# Mutating an antibody Fv against a ferredoxin

The target is the naphthalene 1,2-dioxygenase system ferredoxin subunit from Alphaproteobacteria.

Target sequence: MRIPLAQLPANGTHIVECDGRRVLLCRSQKGIHAIAEMCPHQKLSLDGGRVRGDFIMCPHHGARFNLEDGRSLSPLTTNGLTLYPVRIDGDMIEVDC

Starting Fv, numbered sequentially along each chain: VH: QVQLVQSGAEVKKPGSSVKVSCKASGGTFGDSPVSWVRQAPGQGLEWMGWIVATSGKTNYAQKFQGRVIITADESSNTAYMELNSLKSEDTAVYYCAKSMVFYGPRGRPVDGGILEIWGQGTMVTVSS VL: DIVLTQTPLSLPVSLGDQASISCRSSQSVVDSNGRTRLHWYLQKPGQSPKLLIYKASKRASGVPDRFSGSGSGTDFTLKISRVEAEDLGVYFCSQSLYDDSSTFGAGTKLELK

Here is the predicted structure of the unmutated complex.
């Protein structure tokens, strides 16, 4: 799965489909991350969630997750994010689903 | 775009050693494994081993254990493959290749076996 | 070691033909995360190998969409929908399941009839 880096704004998110899965790309100050789109808390989309530093906050109920390792950072859920490996190849993002 | 440039062809006698260099230009090796693969004339490809230049970590194919030494100089963006105790069957083109790397949790590299960028090859001829 | 068996070893074609090359591994090349560690390379005459397909089905940058890879577990196929002159050469499959024991198939030579 490949997508131009320009389609992912700073501190933003972008949904892609990768091998039949919906994956959310997240751009933080620390880099590019790929996670499962659905929030572990309530199974609602994390798209449009607040991306800061090294975490994303779910836009629906405010559950926070660490983007580096997927860990939950709030008491709303103990389940973490599913992470997918990424690479940056020139001006393209590639996700390993 | 990174390019891999290898040292020139060599003619060696049996029992000697050869050291082939592989320099990255237009970028660095980074955390990517650099593999060495050889191809005897008219034959297929044979993986020899790899190095990660930033850590110095190596792995060698069992066939070459004890005969091959793979090193890297991170400051010069150059990897090296030294093959000792040469025999006529070691006559081959030797390639270096930089792996495609994906980064998983905590930014750790995953999957270093996809050989994305290849050097031009170095012919090593072993003859008496 | 994981042995990769390619068939056929030689594949004569006419330009415009569909071509199909098989690679069978002696054991599964799917890792513990479900990712298939099988890749395809093309070596044109007098050139270094070039990556075509990685992880069974993913095209490398710049590879035309007439190339497709498929398969799972132990049985893999590379297809070329319409062979062009630039596609002639030797095709190798490779596996990278373990980081100390990568192997290649013997190659399949795609050549004109």
């Amino acid at each position: 799965m490949r997508i131009p880096l320009a389609q992912l704004p700073a501190n933003g998110t972008h949904i892609v489909e990768c091998d039949g899965r919906r994956v959310l790309l997240c751009r933080s100050q620390k880099g590019i991350h790929a996670i499962a789109e659905m929030c572990p808390h309530q199974k609602l989309s994390l798209d449009g969630g607040r991306v800061r530093g090294d975490f994303i906050m779910c836009p629906h109920h405010g559950a926070r997750f660490n983007l580096e390792d997927g860990r939950s950072l709030s008491p709303l859920t103990t389940n973490g994010l599913t992470l997918y490996p990424v690479r940056i190849d020139g001006d393209m993002i590639e996700v390993d689903c | 775009q990174v390019q891999l440039v290898q040292s020139g062809a060599e003619v060696k006698k049996p029992g000697s050693s050869v050291k082939v260099s592989c320099k990255a230009s237009g970028g660095t090796f980074g955390d990517s494994p650099v593999s060495w693969v050889r191809q005897a004339p008219g034959q297929g490809l044979e993986w020899m081993g790899w190095i990660v230049a930033t850590s110095g970590k190596t792995n060698y194919a069992q066939k070459f254990q004890g005969r091959v030494i793979i090193t890297a100089d991170e400051s010069s963006n150059t990897a090296y493959m030294e093959l000792n105790s040469l025999k006529s069957e070691d006559t081959a083109v030797y390639y270096c290749a930089k792996s495609m790397v994906f980064y998983g949790p905590r930014g750790r590299p995953v999957d270093g076996g996809i050989l994305e960028i290849w050097g031009q090859g170095t012919m090593v001829t072993v003859s008496s | 070691d994981i042995v990769l068996t390619q068939t056929p070893l030689s594949l004569p074609v006419s330009l415009g033909d569909q071509a199909s090359i098989s690679c069978r591994s002696s054991q599964s090349v799917v890792d513990s995360n479900g990712r298939t560690r099988l890749h395809w390379y093309l070596q044109k005459p007098g050139q270094s190998p070039k990556l075509l397909i990685y992880k069974a089905s993913k095209r490398a940058s710049g590879v035309p969409d007439r190339f497709s890879g498929s398969g799972s577990g132990t049985d893999f196929t590379l297809k070329i929908s319409r062979v062009e002159a630039e596609d002639l050469g030797v095709y190798f499959c490779s596996q990278s399941l373990y980081d100390d024991s990568s192997t290649f198939g013997a190659g399949t030579k795609l050549e004109l009839k």

All structures and binding effects here are predicted by computation, not measured.

## Heavy CDR3 and its light-chain neighbours

The binder bearing heavy V101Y/F102Y and light S61W is predicted to stick to the target far worse than the starting baseline. Heavy F102 normally lies against target P85, V86, R87, E94 and D96, while heavy V101 and light S61 only graze the surface. The variant has no reliable pose. A hydroxyl may be hard to accommodate on the closely packed ring, but the other mutations could also be responsible.

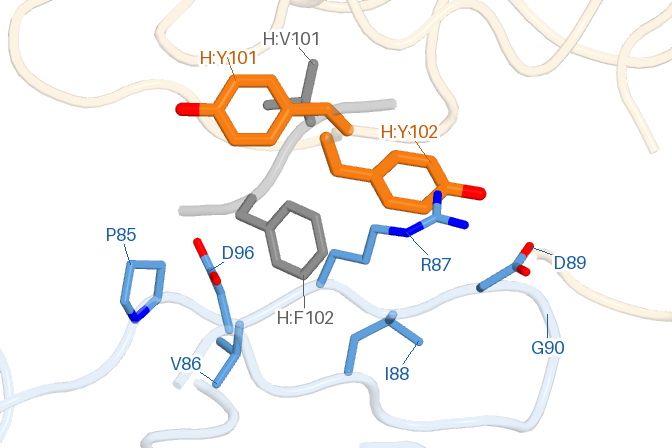
Heavy F102Y/V101Y overlaid on the earlier pose near target P85, V86 and R87, with old side chains gray, new ones orange and target residues blue. Only one of the repeated predictions is pictured each time, with dashes for its possible hydrogen bonds; only those that persist from model to model count as bonds in the text.

Once heavy G107N/G112L and light A56G are made, the predicted interaction is strengthened, and this variant becomes the baseline. None of the replaced residues had a stable target contact. Heavy N107 now hydrogen-bonds to target E68, a natural pairing of amide and carboxylate, while heavy L112 and light G56 remain unengaged. Light K58 loses its salt bridge to target D19. The new bond may help, though its effect cannot be separated from the other mutations.

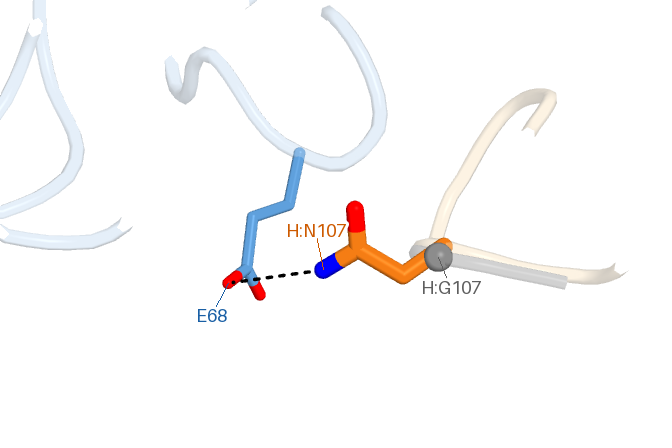
Heavy G107N beside target E68.

The heavy M100K/P105Y/R106G variant is severely impaired in modelled binding and is dropped. In the baseline, heavy M100 rests on target R87, heavy P105 on target L83, and heavy R106 on target D69, with a backbone hydrogen bond to target E68. No dependable pose emerges. Lysine could repel target R87, and glycine could loosen the loop, but both are inferences.

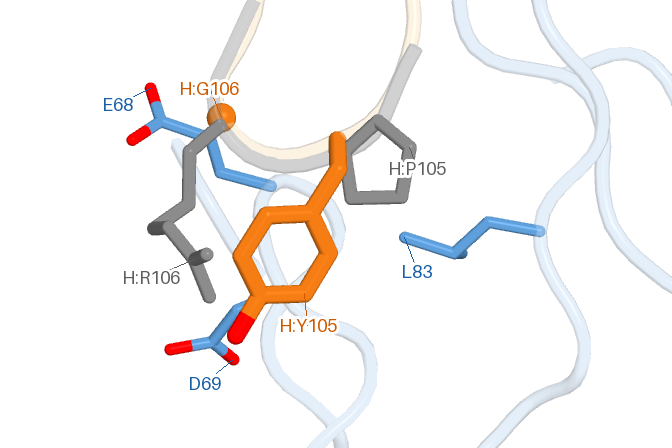
Heavy P105Y/R106G with target E68, D69 and L83.

With heavy Y103D/D111G and light Y54I, the binder is expected to bind far less tightly. Beforehand, heavy Y103 pairs its backbone with target V86, heavy D111 sits near the like-charged target D96, and the framework residue light Y54 packs against and hydrogen-bonds to target E94. The variant cannot be placed reliably. Any relief of repulsion is apparently outweighed, perhaps by losing the light-chain tyrosine or adding an acid at heavy 103.

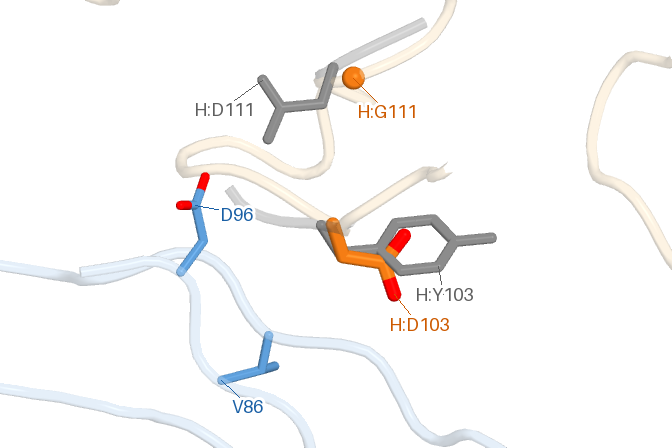
Heavy Y103D/D111G with target V86 and D96.

The binder bearing heavy V101W/G104W and light R35V is predicted to hold the target far more weakly than the baseline. Heavy V101 and G104 only brush target R87 and P85, respectively. Light R35 leans on target P85 and D96, forming a salt bridge and a hydrogen bond with the latter. Tryptophans may be too bulky for this stretch of loop, but without a trustworthy pose the cause stays open.

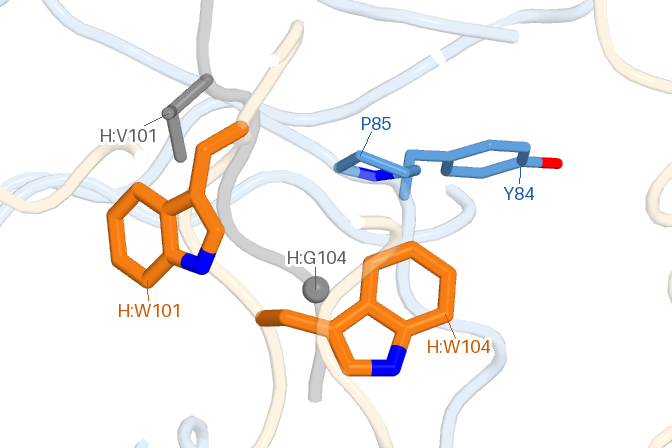
Heavy G104W/V101W with target Y84 and P85.

Once heavy V101L/F102M/P105Y is introduced, the computed interaction is badly undermined. The mutations replace the broadly packed heavy F102 ring, its lightly engaged neighbour, and the proline that meets target L83. The resulting pose is uncertain. Methionine is hydrophobic but flexible, and may be a poor substitute for a flat ring across target P85, V86 and R87.

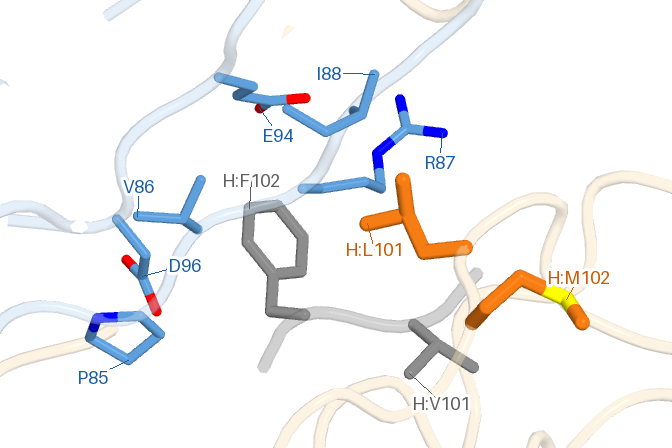
Heavy F102M/V101L overlaid on the earlier pose, with target P85, V86, R87 and E94.

Predicted binding of the heavy V101I/F102A/D111I variant is greatly impaired. No convincing complex forms in the model. Isoleucine is a modest change at heavy 101, and at heavy 111 it removes an acid near target D96. The likeliest culprit is therefore heavy F102A, whose methyl group cannot cover the surface that the ring did, although it is not tested alone.

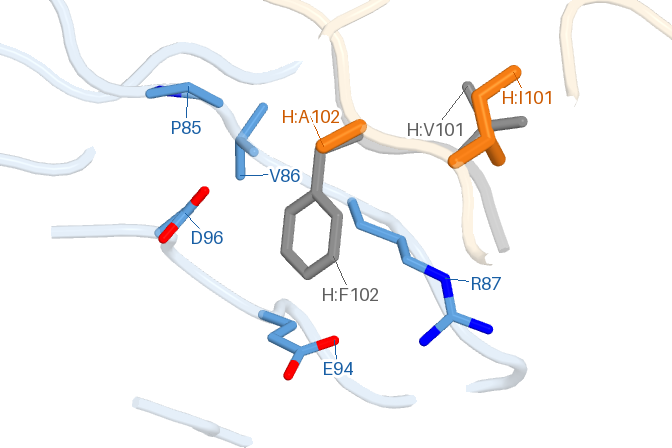
Heavy F102A/V101I with target P85, V86, R87, E94 and D96.

With heavy P105Y alone, the binder is expected to bind about as tightly, and the baseline keeps proline. Packing at this position moves from target L83 to D69. Heavy R106 gives up its own contact with target D69, while heavy N107 settles against target E68. This edge seems adaptable, which suggests that the earlier losses involving heavy P105Y depended on the accompanying mutations.

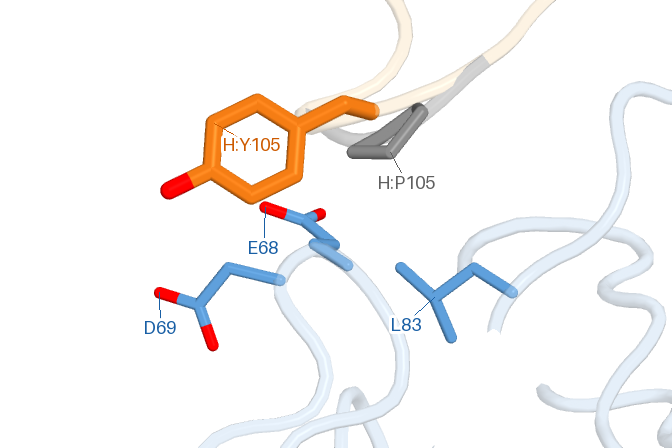
Heavy P105Y with target E68, D69 and L83.

## The light chain facing target E94 and D96

The binder bearing light Y54K is predicted to stick far worse than the baseline. The tyrosine supplied both packing and a hydrogen bond at target E94, and without it the model finds no dependable arrangement. Lysine might seem a good partner for glutamate, but here opposite charge apparently cannot replace the shape of the aromatic side chain.

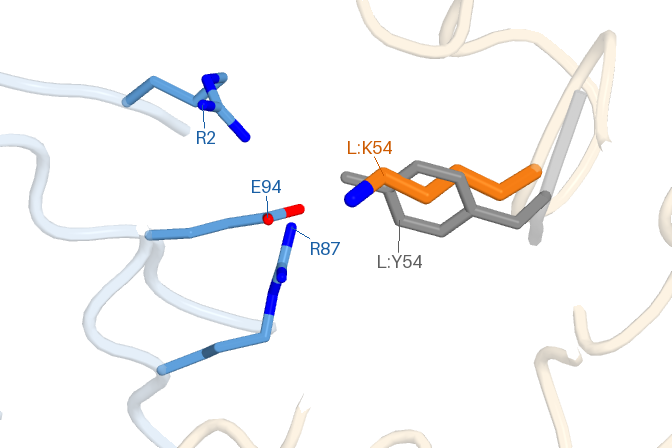
Light Y54K overlaid on the earlier pose, with target R2, R87 and E94.

Once light R35N is made, the predicted interaction is roughly preserved, and the mutation is not carried forward. The shorter asparagine loses the contacts with target P85 and D96. Hydrogen bonds from heavy N107 to target E68 and light Y54 to target E94 also disappear. In possible compensation, heavy F102 reaches target V95, light K58 bonds to the backbone of target C97, and heavy D111 no longer sits close to target D96.

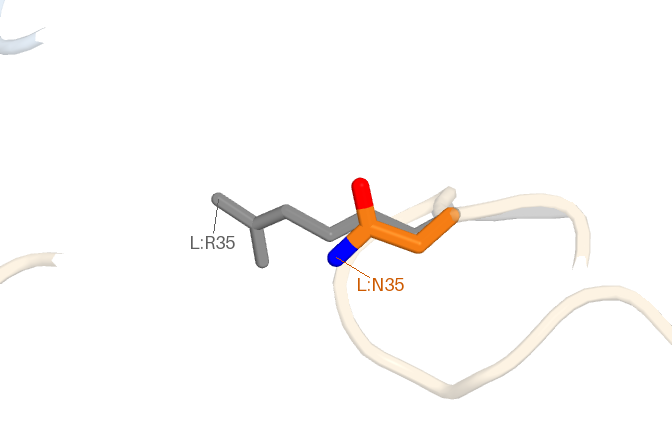
Light R35N, with the old binder overlaid on the new pose and no target residue near enough to draw.

## The heavy CDR3 aromatics and surrounding loops

The variant with heavy F102P/N107Q and light Y54N is strongly impaired in computed binding. It removes both rings that meet target E94 and lengthens the amide that bonds to target E68, leaving no credible pose. Proline also restricts the backbone just before heavy Y103 pairs with target V86. Either ring loss could plausibly account for the result.

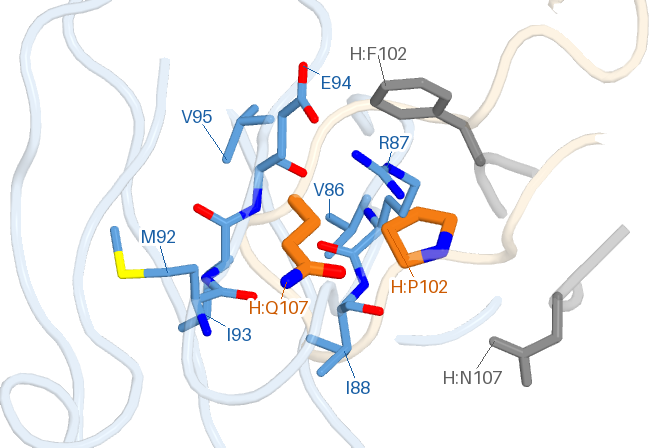
Heavy F102P/N107Q overlaid on the earlier pose, with target V86, R87, E94 and V95.

With heavy Y103F and light N33K/D100N, the binder is expected to bind more tightly, and it becomes the baseline. Heavy F103 keeps the backbone bond to target V86, and neither light position has a lasting contact before or after. Light K58 regains its salt bridge to target D19, while heavy N107 loses its bond to target E68 and light R35 its polar links to target D96. These contacts do not clearly explain the gain. A more positive light chain may suit this acidic surface.

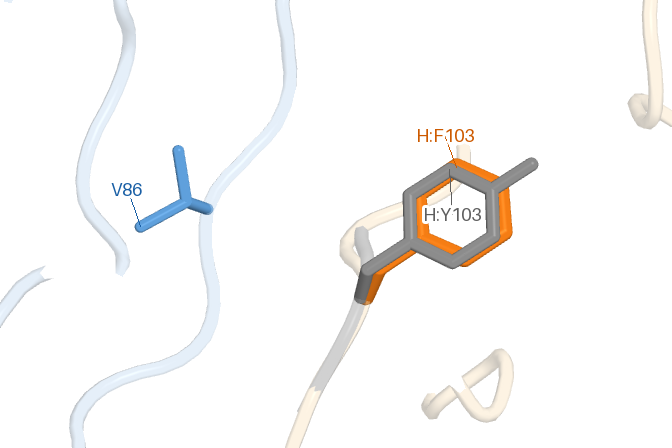
Heavy Y103F beside target V86.

The binder bearing heavy V101D/F102E/R106H is predicted to stick far worse than this baseline. Heavy F102 had covered target P85 to R87 and E94 to D96, with heavy V101 skimming target R87 and heavy R106 holding target E68 and D69. The variant's placement is unresolved. Glutamate at heavy 102 probably sacrifices packing while bringing negative charge toward target E94 and D96.

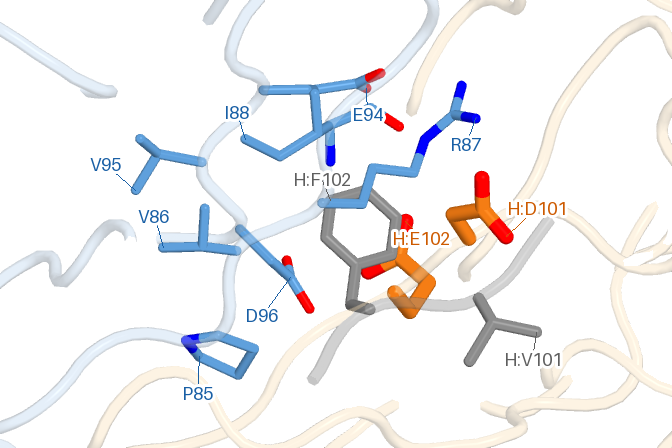
Heavy F102E/V101D overlaid on the earlier pose, with target V86, R87, E94 and D96.

Once heavy F102W/F103T/R106K is introduced, the modelled interaction is undermined, so the baseline stands. Heavy W102 covers the same target residues, heavy T103 keeps the backbone bond to target V86, and heavy K106 still engages target E68 and D69. Heavy N107 and light R35 even gain contacts with target E68 and P85, respectively. The contacts leave the decline unexplained, though the surviving pose suggests that tryptophan can fit at heavy 102.

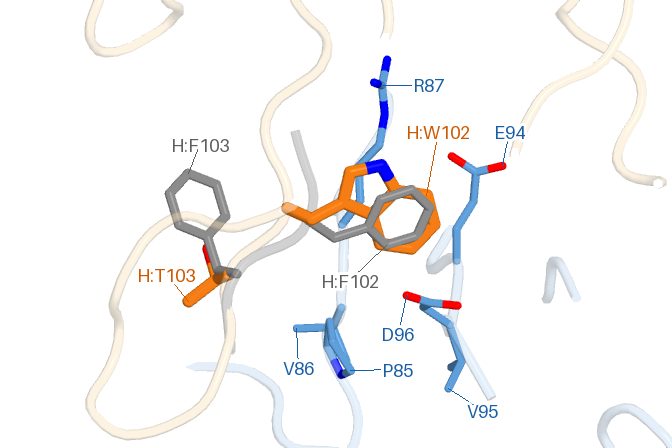
Heavy F102W/F103T with target P85, V86, R87 and E94 to D96.

## Around target D19, D96 and E94

Predicted binding of the light K58H variant is essentially unchanged, and lysine stays. The salt bridge to target D19 gives way to hydrogen bonds with that residue and the backbone of target M1. Light R35 also recovers packing and a salt bridge at target D96. A polar partner appears sufficient at light 58, at least with this rearrangement.

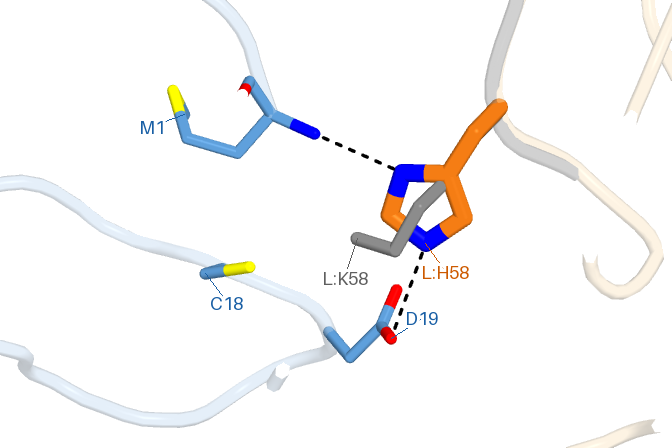
Light K58H, with the old binder overlaid on the new pose near target M1, C18 and D19.

With heavy D111Y, the binder is expected to bind far more tightly, and the mutation joins the baseline. Neither side chain holds a stable target contact in this comparison, so the effect seems indirect. Light R35 gains packing and a salt bridge at target D96, and light Y54 gains packing against target E94. Removing an acid may let the light chain settle onto this acidic patch. Glycine and isoleucine also removed that charge in earlier, much weaker variants, but alongside the loss of light Y54 or heavy F102.

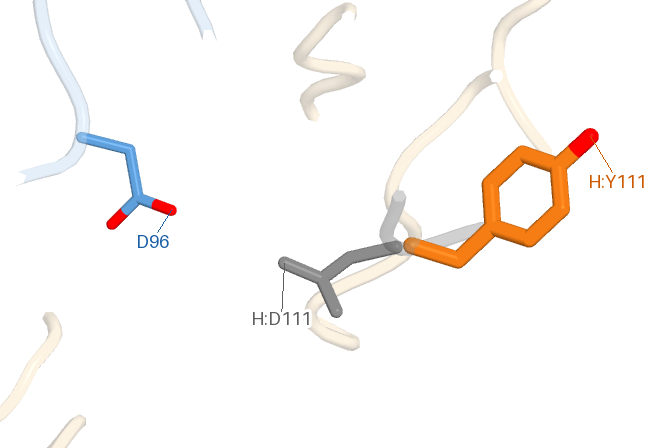
Heavy D111Y with target D96.

The binder bearing light Y54K, now on the updated baseline, is predicted to stick worse, and tyrosine is retained. This time a pose is available: lysine forms a salt bridge with target E94 but also approaches the positive target R87. That repulsion and the loss of the tyrosine's packing and hydrogen bond probably outweigh the new pairing.

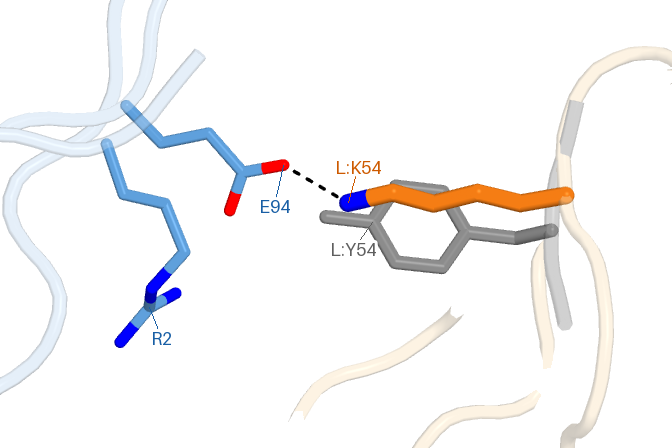
Light Y54K with target R2 and E94.

## The whole interface

The best design carries heavy Y103F/G107N/D111Y/G112L and light N33K/A56G/D100N. It is predicted to bind far better than the start, with a confidently modelled interface.

Final Fv: VH: QVQLVQSGAEVKKPGSSVKVSCKASGGTFGDSPVSWVRQAPGQGLEWMGWIVATSGKTNYAQKFQGRVIITADESSNTAYMELNSLKSEDTAVYYCAKSMVFFGPRNRPVYLGILEIWGQGTMVTVSS VL: DIVLTQTPLSLPVSLGDQASISCRSSQSVVDSKGRTRLHWYLQKPGQSPKLLIYKGSKRASGVPDRFSGSGSGTDFTLKISRVEAEDLGVYFCSQSLYDNSSTFGAGTKLELK

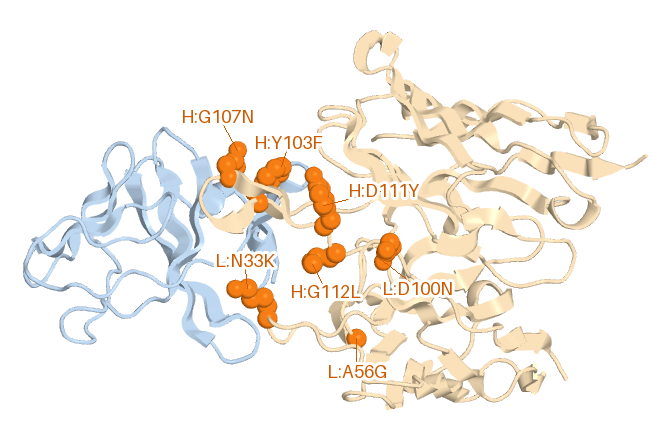
The final complex, with the target pale blue, the binder pale orange and side chains that differ from the start as orange spheres.

The predictions favor an aromatic core: phenylalanine at heavy 102 across target P85 to R87, E94 and D96, and tyrosine at light 54 against target E94. Heavy 103 and 106 add backbone bonds to target V86 and E68, which persist with more than one side chain. Heavy M100 and V110 provide packing on target R87 and P85, while heavy E116 pairs with target R87, although none is tested alone.

Around this core, the predictions favor positive or polar partners for the target's acids, with light R35 and K55 at target D96 and light K58 at target D19. Tyrosine in place of aspartate at heavy 111 gives the clearest single gain, whereas heavy 105, light 35 and light 58 each tolerate a substitution. The predictions argue against lysine at light 54 and, less directly because those mutations came in groups, against nonaromatic residues or tyrosine at heavy 102, bulky rings at heavy 101 and 104, and new acids at heavy 101 to 103.